A tryptophan on a loop between helices marks this site on a nucleotide pyrophosphohydrolase from unclassified Candidatus Saccharibacteria. Tyrosines lie nearby, along with a helical face rich in glycine and aspartate. The binder is a 124-residue nanobody, numbered sequentially along its chain, as is the target.

Target: MSDVTDLQKRAMLLRERYNEINDRNGYARWNGQDYTSGLVGDVGDLIKIVMAKENKRSGSDIDDKLRHELGDILWSLFVIAETYNINLEQAFYQTMQELEQRLAA

Starting nanobody: QVQLQESGGGLVQAGGSLKLSCTASGLTSSLKVMGWFRQIARKKREFVASIMLSIGYTNYLDSVKGRFIISRDDAKNTLYLQMNSLKPEDTAVYYCAARNRNPGTDAAEVYDYWGQGTQVTVSS

The predicted pose of the binder on its target:
């Protein structure tokens, strides 16, 4: 099992713990729309962090915020991919191959 | 260090309406979600509604869907809960809450900041 596939499975373990919390409280489990909506919000926050970093605003926590935001985004991508039965590693390699072929003369 | 303050609670007859407000202050730029919970004495806080601040995506407790509307005014850092068609079982202390992350749940344990609560009483 590849390292990327291991990360995707680890992300699923956390999702299942959230599913258990929702079940115990009588709340609906989060679906793909819920996770995708969260991802869009995280990307919006990422651009704010990047703008702050590029404007050279001092702040000892900007790098920590960037690391945390990228981690949250990656987790969300794995959860969404698994929700729709997509192997994210294979999707990435296929996309790279297609783009590289377009650039070859 | 976010501080939340609710207002707008009160006494209302069944079938009536109330609008709750919650003003956020402090380090609010890190907030990702705000929401409303309610509590009857000696019971757990129950999720009512939430909104993802960046895109306005909302979630509701099933029993309040179609009756309650969560909204926000980003310029004023203020969260609202419009409560329509109120029933006696909606009687509770309503709490404003906020969190910094988008986990896979709206359970109370993932919310980082809480207000002091505002009483809503719906008479039969």
């Amino acid at each position: 099992m590849s390292d990327v596939t291991d990360l995707q499975k680890r992300a699923m373990l956390l999702r299942e713990r959230y599913n258990e919390i929702n079940d115990r409280n009588g709340y609906a489990r989060w679906n793909g729309q819920d996770y995708t909506s969260g991802l869009v919000g995280d990307v919006g926050d990422l651009i704010k962090i990047v703008m702050a970093k590029e404007n050279k605003r001092s702040g000892s926590d900007i790098d920590d915020k960037l690391r945390h935001e990228l981690g949250d985004i990656l987790w969300s991508l794995f959860v969404i991919a698994e929700t729709y039965n997509i192997n994210l590693e294979q999707a990435f390699y296929q996309t790279m191959q297609e783009l590289e072929q377009r650039l070859a003369a | 260090q976010v501080q939340l303050q609710e207002s707008g609670g009160g006494l209302v007859q069944a079938g009536g309406s109330l609008k709750l407000s919650c003003t956020a202050s402090g380090l609010t730029s890190s907030l990702k979600v705000m929401g409303w919970f309610r509590q009857i004495a000696r019971k757990k806080r129950e999720f009512v509604a939430s909104i993802m601040l960046s895109i306005g995506y909302t979630n509701y407790l099933d029993s309040v869907k179609g009756r309650f509307i969560i909204s926000r005014d980003d310029a004023k850092n203020t969260l609202y809960l419009q409560m329509n068609s109120l029933k006696p079982e909606d009687t509770a202390v309503y709490y404003c809450a906020a969190r910094n992350r988008n986990p896979g749940t709206d359970a109370a344990e993932v919310y980082d900041y809480w207000g002091q609560g505002t009483q809503v009483t719906v008479s039969s």

Every structure and binding outcome here is a computed estimate, and none has been measured.

At the start, binder Lys32 in CDR1 forms salt bridges with target Asp42, Asp45 and Glu69. CDR2 lies against the target's Trp30 and Gln33 to Val40, while CDR3 reaches its Tyr18, Asn22 and Asp72. Substitutions are always in the binder, and each round is compared with the baseline, the best design so far.

## Round 1: CDR2

Does S54W retain, exceed or fall short of the baseline's predicted binding? It exceeds it and becomes the baseline. Ser54 only grazes target Gly41, whereas tryptophan rests against the target's Val40, Gly41 and Gly44. Glycines leave a helix surface exposed, and the broad ring plausibly covers it.

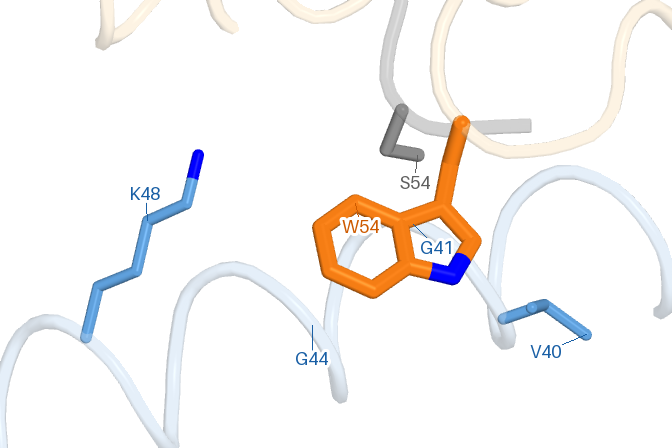
S54W beside target Val40, Gly41, Gly44 and Lys48, with the old side chain gray, the new one orange and the target blue. Throughout, dashed lines are the polar contacts of just the one model drawn; the description keeps to bonds found in a majority of the models.

## Round 2: CDR2 and CDR3

Would I55L/R101S/G104M be worth keeping? No, predicted binding declines sharply, and no reliable complex emerges. In the baseline, Ile55 touches target Ser37 and Val40, Arg101 pairs with target Asp72, and the Gly104 backbone hydrogen-bonds to target Asn22. Lost charge pairing or crowding at 104 could each contribute.

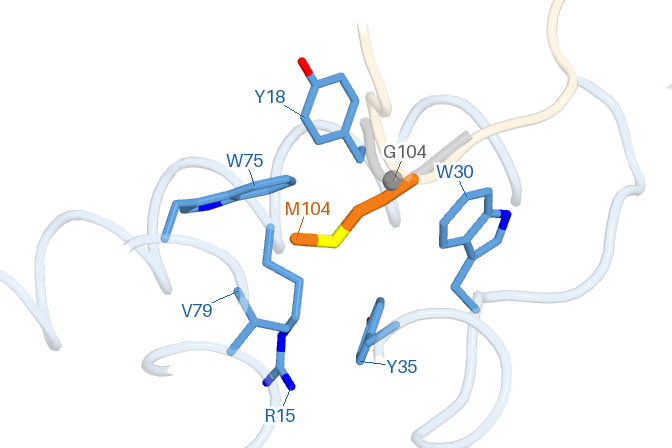
G104M with target Tyr18, Trp30, Tyr35 and Trp75.

## Round 3: CDR3

What does A107G do to predicted binding? It impairs it, so alanine stays. Ala107 brushes target Ile21, Asn25 and Tyr27, and glycine brushes only Tyr27. Binder Asp106 gains hydrogen bonds to target Asn22 and Trp30, while Trp54 trades contact with target Val40 for a bond to the Gly41 backbone. These mixed changes leave the decline unexplained, though glycine may loosen the loop.

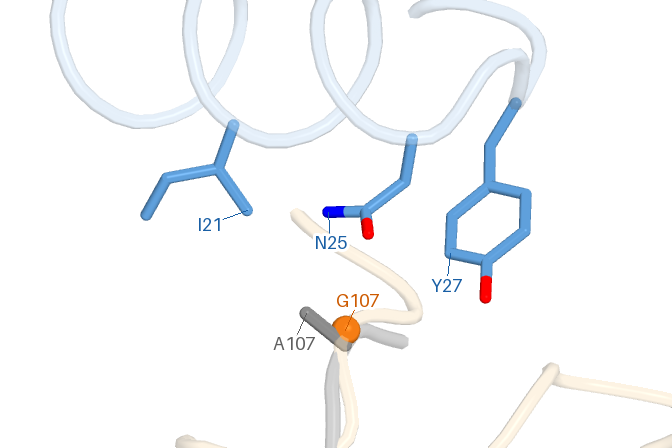
A107G with target Ile21, Asn25 and Tyr27.

## Round 4: CDR2 and CDR3

How does M52L/I55N/G104T compare with the baseline? Its predicted binding falls far short, with no dependable pose, and it is dropped. Met52 had lain against target Trp30, Ser37 and Gly38. Branched leucine may fit there less well, asparagine puts a polar group near target Val40, and threonine adds bulk at 104. Their effects cannot be separated.

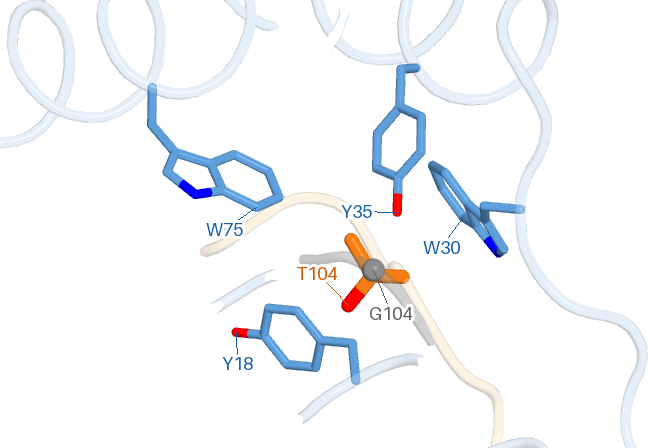
G104T with target Tyr18, Trp30, Tyr35 and Trp75.

## Round 5: CDR1 and CDR3

Is S30V/R101E/P103Y worth adopting? Not especially; predicted binding barely changes, and the baseline stands. Binder position 30 loses a faint contact with target Asp45, and Tyr103 meets target Tyr18 as proline did. Glu101 gives up the salt bridge and sits near the like charge of target Asp72, but hydrogen-bonds to target His68. The bridge therefore seems dispensable when other contacts can compensate.

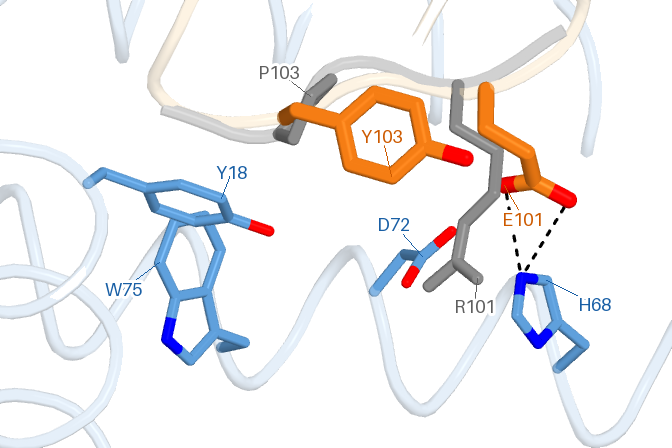
P103Y and R101E with target Tyr18, His68, Asp72 and Trp75.

## Round 6: CDR1 and CDR3

How does S30R/R99K/G104D affect predicted binding? It impairs it severely, leaving no trustworthy complex, and is discarded. Binder Ser30 and Arg99 were only marginal contacts, with target Asp45 and Trp30 respectively. Suspicion thus falls on Asp104, which may force a charge among the target's aromatic rings, although it is not tested alone.

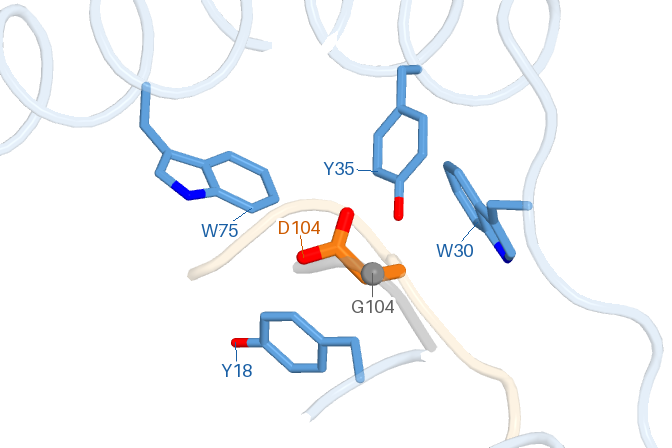
G104D with target Tyr18, Trp30, Tyr35 and Trp75.

## Round 7: CDR2 and CDR3

Does N59R/N102H/P103I match, surpass or trail the baseline? It surpasses it in predicted binding, and all three substitutions carry forward. Asn59 hardly reaches target Asp34. The longer, positive arginine forms a salt bridge with it, lies against target Trp30 and hydrogen-bonds to the target's Ala28 backbone.

His102 keeps asparagine's bonds to target Asp42 and the Gly38 backbone while also covering Gly41. Ile103 maintains contact with target Tyr18. Binder Asp106 now engages target Asn22, Tyr27 and Trp30, though Thr105 leaves target Ile21. The gain belongs to the set as a whole.

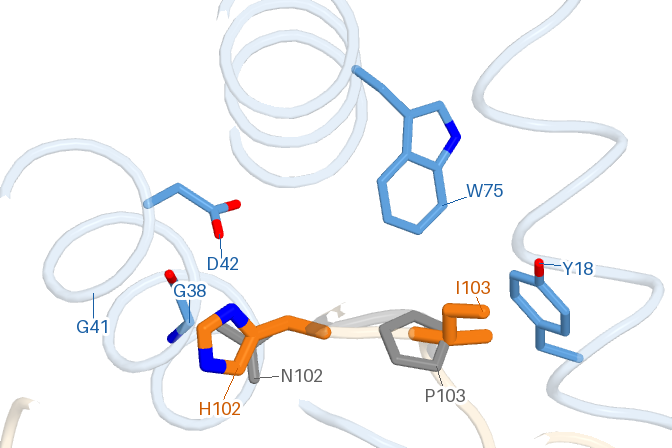
N102H and P103I with target Tyr18, Gly38, Gly41, Asp42 and Trp75.

## Round 8: CDR2

Would R59Q be worth keeping? No, predicted binding declines, so arginine remains. Glutamine still touches target Trp30 and hydrogen-bonds to target Asp34, but loses the charge pairing and the bond to target Ala28. Binder Asp106 also loses its new contacts, while Thr105 regains target Ile21. This single change suggests that arginine's charge and reach matter here.

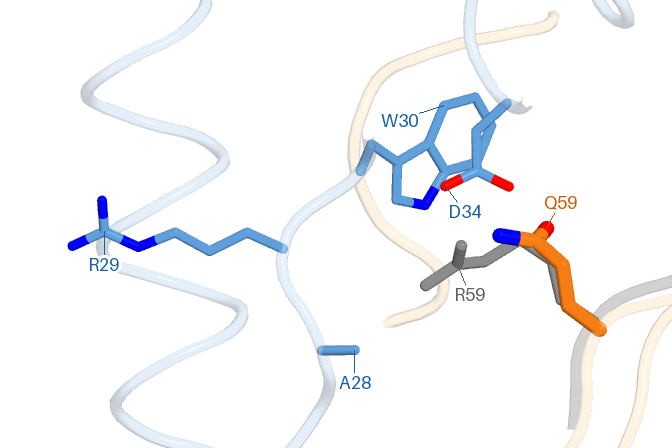
R59Q with target Ala28, Arg29, Trp30 and Asp34.

## Round 9: CDR2 and CDR3

What does Y57R/R101K/G104Q do to predicted binding? It weakens it greatly and is set aside. Tyr57 lay along target Gln33, Asp34 and Ser37; arginine stays there and forms a salt bridge with Asp34. Lys101, however, loses target Asp72. Gln104 pushes among target Tyr18, Trp30, Tyr35 and Trp75, and binder His102 loses its bond to target Gly38. The added contacts may come at the price of displacing the loop.

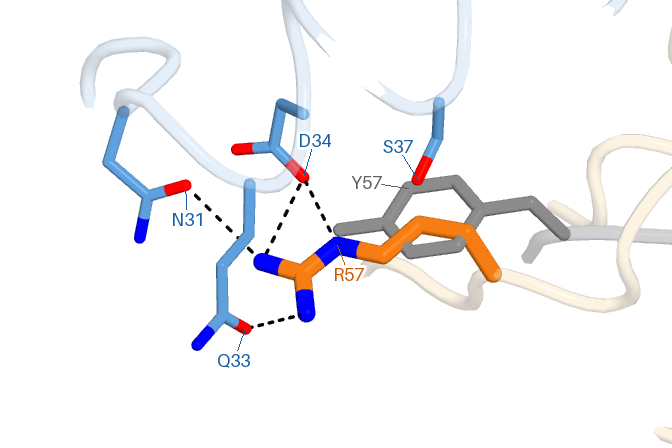
Y57R with target Asn31, Gln33, Asp34 and Ser37.

## Round 10: CDR2 and CDR3

Does W54T/I55V/V110F retain, exceed or fall short of the baseline's predicted binding? It exceeds it and is the new baseline. Thr54 gives up tryptophan's broad coverage, which by now extends to target Lys48, but keeps target Gly41 and hydrogen-bonds to target Asp45. Val55 still meets target Val40. Phe110 reaches target Ile21, where valine had no stable contact. A well-placed hydroxyl and a new hydrophobic contact may together outweigh the lost ring.

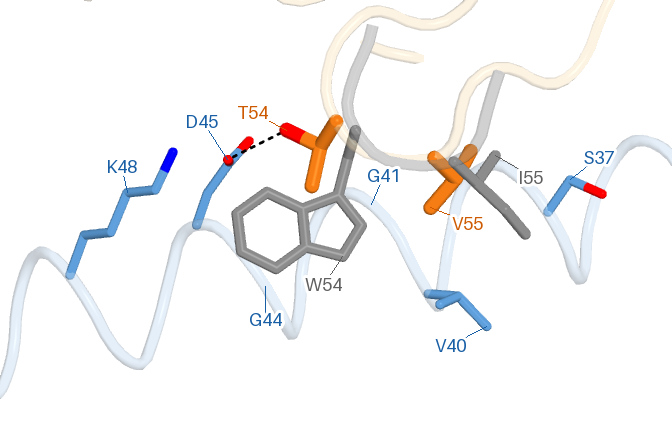
W54T and I55V with target Val40, Gly41, Gly44, Asp45 and Lys48.

## Round 11: CDR2 and CDR3

Should M52Y/Y57P/R101P be adopted? No, predicted binding drops steeply. Of methionine's target partners, Tyr52 keeps only Gly38. Pro57 keeps target Ser37 but loses Gln33 and Asp34, and Pro101 abandons target Asp72. Binder His102 shifts from target Gly41 toward Trp75 and Ser76. The prolines remove side-chain hydrogen bonding and may also distort both loops.

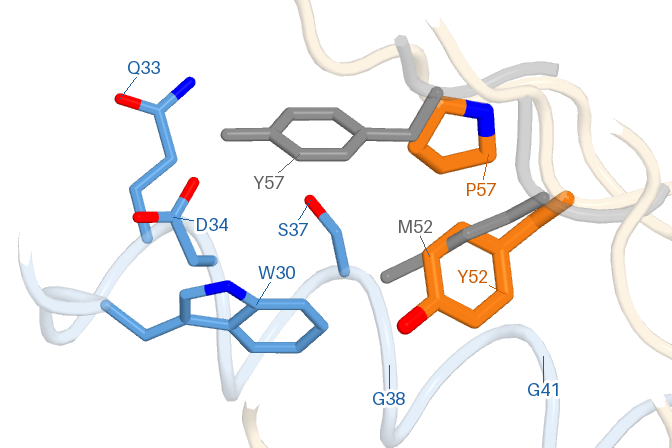
M52Y and Y57P with target Trp30, Gln33, Asp34, Ser37 and Gly38.

## Round 12: CDR2 and CDR3

What effect does Y57R/R59S/A107T have on predicted binding? It impairs it heavily, no credible pose is found, and the baseline holds. Tyr57 and Arg59, which both engage target Asp34, are replaced, as is the lightly contacting Ala107. Serine is probably too short to do arginine's job, consistent with round 8, but the other substitutions may share the blame.

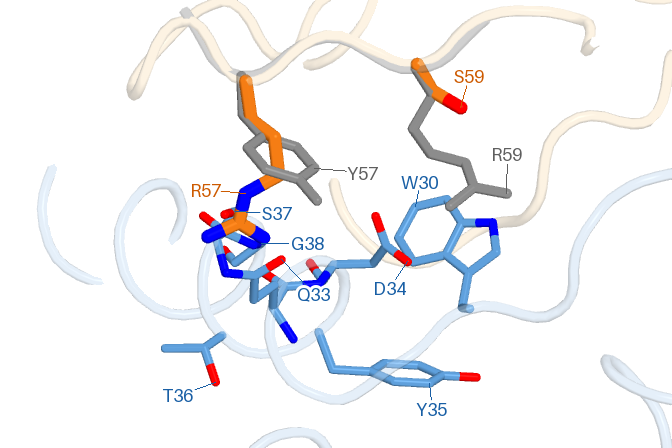
R59S and Y57R, overlaid on the earlier design's pose, with target Trp30, Gln33, Asp34 and Ser37.

## Round 13: CDR2 and CDR3

Where does V55L/R101S/G104Q stand against the baseline? Its predicted binding falls far short, and it is dropped. Leu55 adds target Ser37 to its contact with Val40, but Ser101 loses target Asp72. Gln104 again enters the target's aromatic cluster and loses the backbone bond to Asn22. Binder Thr54 and His102 lose their hydrogen bonds too, suggesting a disturbance across the interface.

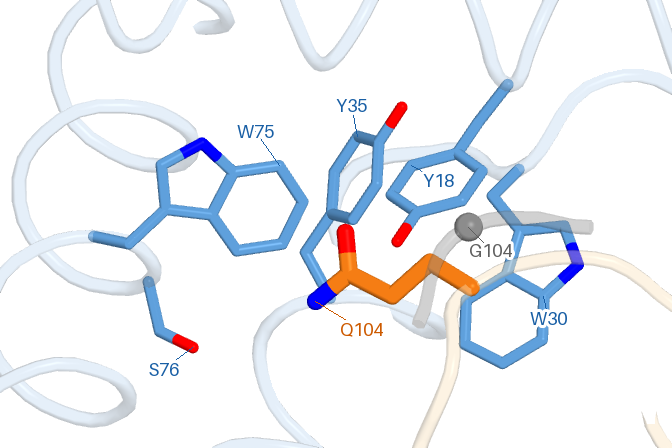
G104Q with target Tyr18, Trp30, Tyr35, Trp75 and Ser76.

## Round 14: CDR3

Would I103D/G104P/F110I be worth keeping? No, predicted binding declines sharply. Asp103 adds a hydrogen bond to target Tyr18, and Pro104 contacts the aromatic cluster while keeping the bond to target Asn22. Yet Ile110 loses target Ile21, and the salt bridges from binder Lys32 to target Asp42 and binder Arg101 to target Asp72 break. Preserving the backbone bond is apparently not enough.

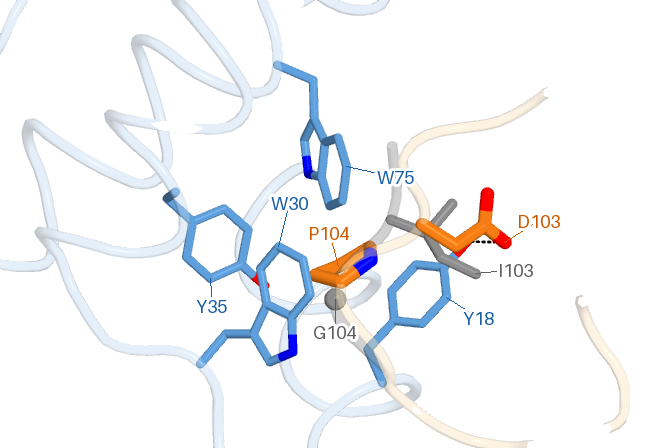
G104P and I103D with target Tyr18, Trp30, Tyr35 and Trp75.

## Round 15: CDR3

What does T105R do to predicted binding? It damages it severely, giving no reliable complex, so threonine stays. Thr105 rests against target Tyr18 and hydrogen-bonds to target Asn22. Since nothing else changes, the loss belongs to this substitution. A long, charged side chain probably cannot fit where the compact one sits against the helix.

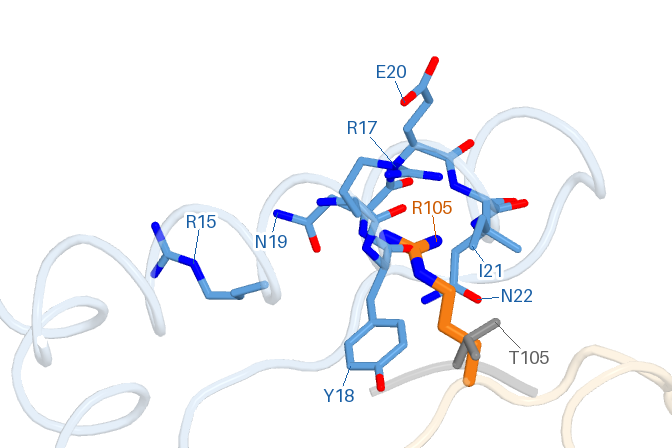
T105R, overlaid on the earlier design's pose, with target Arg15, Arg17, Tyr18, Ile21 and Asn22.

## Round 16: CDR3

Does R101E/G104H/D106I match, surpass or trail the baseline? It trails far behind in predicted binding and is discarded. Glu101 finds no steady partner this time. His104 loses target Asn22 and merely skims target Asp34 and Ser37. Ile106 keeps target Tyr27 but loses the bonds to Asn22 and Trp30. Binder Met52 also leaves target Trp30 and Gly38, suggesting that the nanobody has shifted.

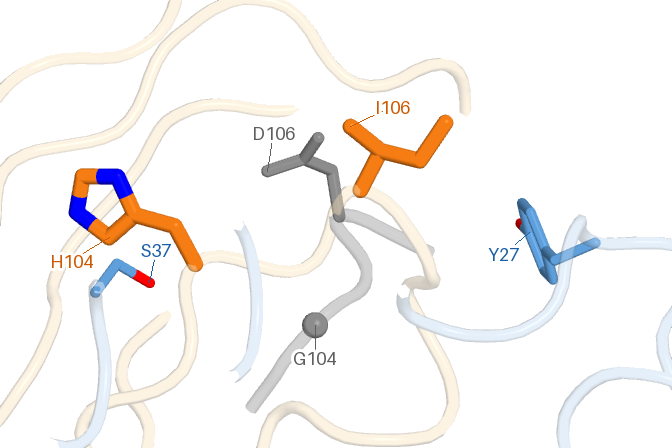
G104H and D106I, with the old binder overlaid on the new pose, beside target Tyr27 and Ser37.

## Round 17: CDR2 and CDR3

Is R59K/G104F/F110Y worth adopting? No, predicted binding falls steeply. Lys59 keeps the salt bridge with target Asp34 but loses the bond to target Ala28, and Tyr110 still meets target Ile21. Phe104 reaches through the aromatic cluster to target Val79, while binder Thr54 and His102 lose bonds to target Asp45 and Gly38 respectively. Even a chemically well-matched ring may pry its neighbors loose.

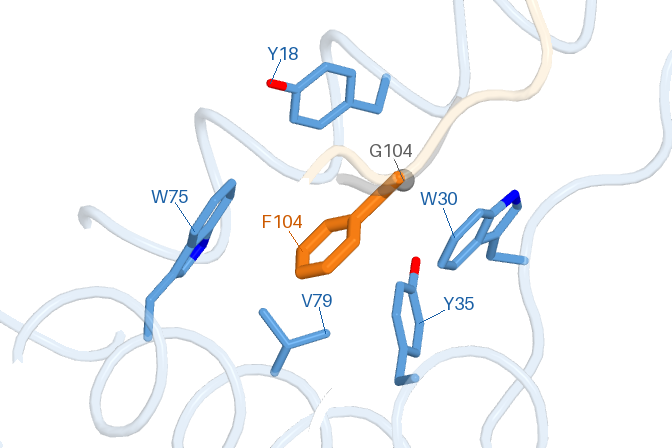
G104F with target Tyr18, Trp30, Tyr35, Trp75 and Val79.

## Round 18: CDR2 and CDR3

How does R59D/G104Y/T105M affect predicted binding? It weakens it greatly, with no dependable pose, and is not kept. Asp59 would set a negative charge near target Asp34, where arginine supplied a positive one. Tyr104 and Met105 enlarge residues that both bonded to target Asn22. Repulsion and crowding are each plausible causes.

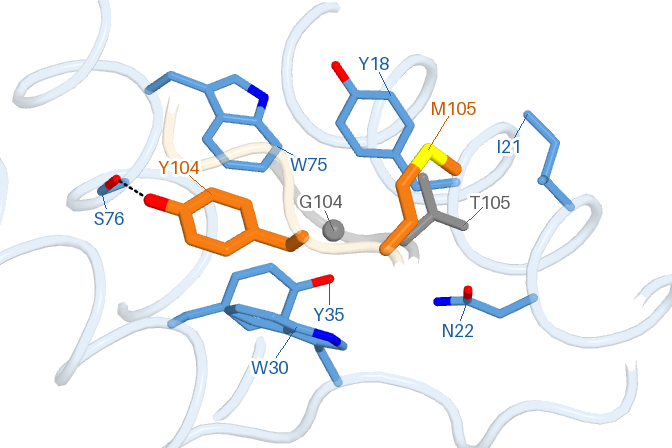
G104Y and T105M with target Tyr18, Asn22, Trp30, Tyr35 and Trp75.

## Round 19: CDR3

Does R99F/R101K/G104D retain, exceed or fall short of the baseline's predicted binding? It falls far short, and the baseline is unchanged. Phe99 loses a slight contact with target Trp30, and Lys101 again misses target Asp72. Asp104 presses against target Tyr18 and Trp75 without the bond to Asn22, while binder His102 loses its bond to target Gly38. Burying a carboxylate among rings is probably costly.

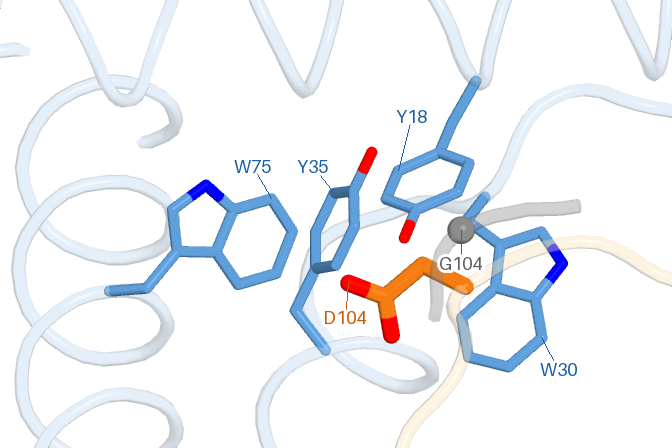
G104D with target Tyr18, Trp30, Tyr35 and Trp75.

## What the target wants

The best design is the one from round 10, with far better predicted binding than the start and a confidently modelled interface. It carries S54T/I55V/N59R/N102H/P103I/V110F.

Final nanobody: QVQLQESGGGLVQAGGSLKLSCTASGLTSSLKVMGWFRQIARKKREFVASIMLTVGYTRYLDSVKGRFIISRDDAKNTLYLQMNSLKPEDTAVYYCAARNRHIGTDAAEFYDYWGQGTQVTVSS

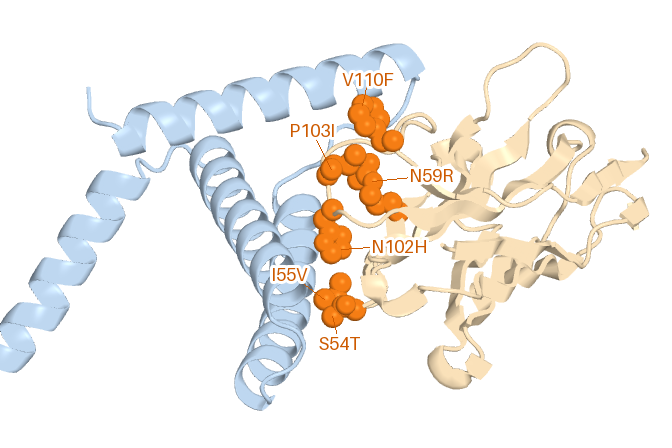
The final complex, with the target pale blue, the binder pale orange and side chains that differ from the start as orange spheres.

The predictions favor positive side chains facing the target's acidic residues. Arg59, paired with target Asp34, has the most direct support. Lys32 meets target Asp42, Asp45 and Glu69 but is never varied, and Arg101 pairs with target Asp72, though one variant does about as well without it.

Along the target's glycine-rich helix, they favor close packing and hydrogen bonds from binder Met52, Val55, Tyr57 and His102, with threonine or tryptophan at 54. Hydrophobic side chains complete the interface: binder Ile103 on target Tyr18, Phe110 on target Ile21, and framework Phe47 and Leu61 on target Tyr27.

Near target Asn22, they favor a compact CDR3 with Gly104, Thr105, a hydrogen-bonding Asp106 and Ala107. Arginine at 105, glycine at 107 and glutamine at 59 each lower predicted binding on their own. Every variant that replaces Gly104 fares far worse, although always alongside other substitutions, so the predictions favor leaving the target's aromatic cluster unfilled from that position.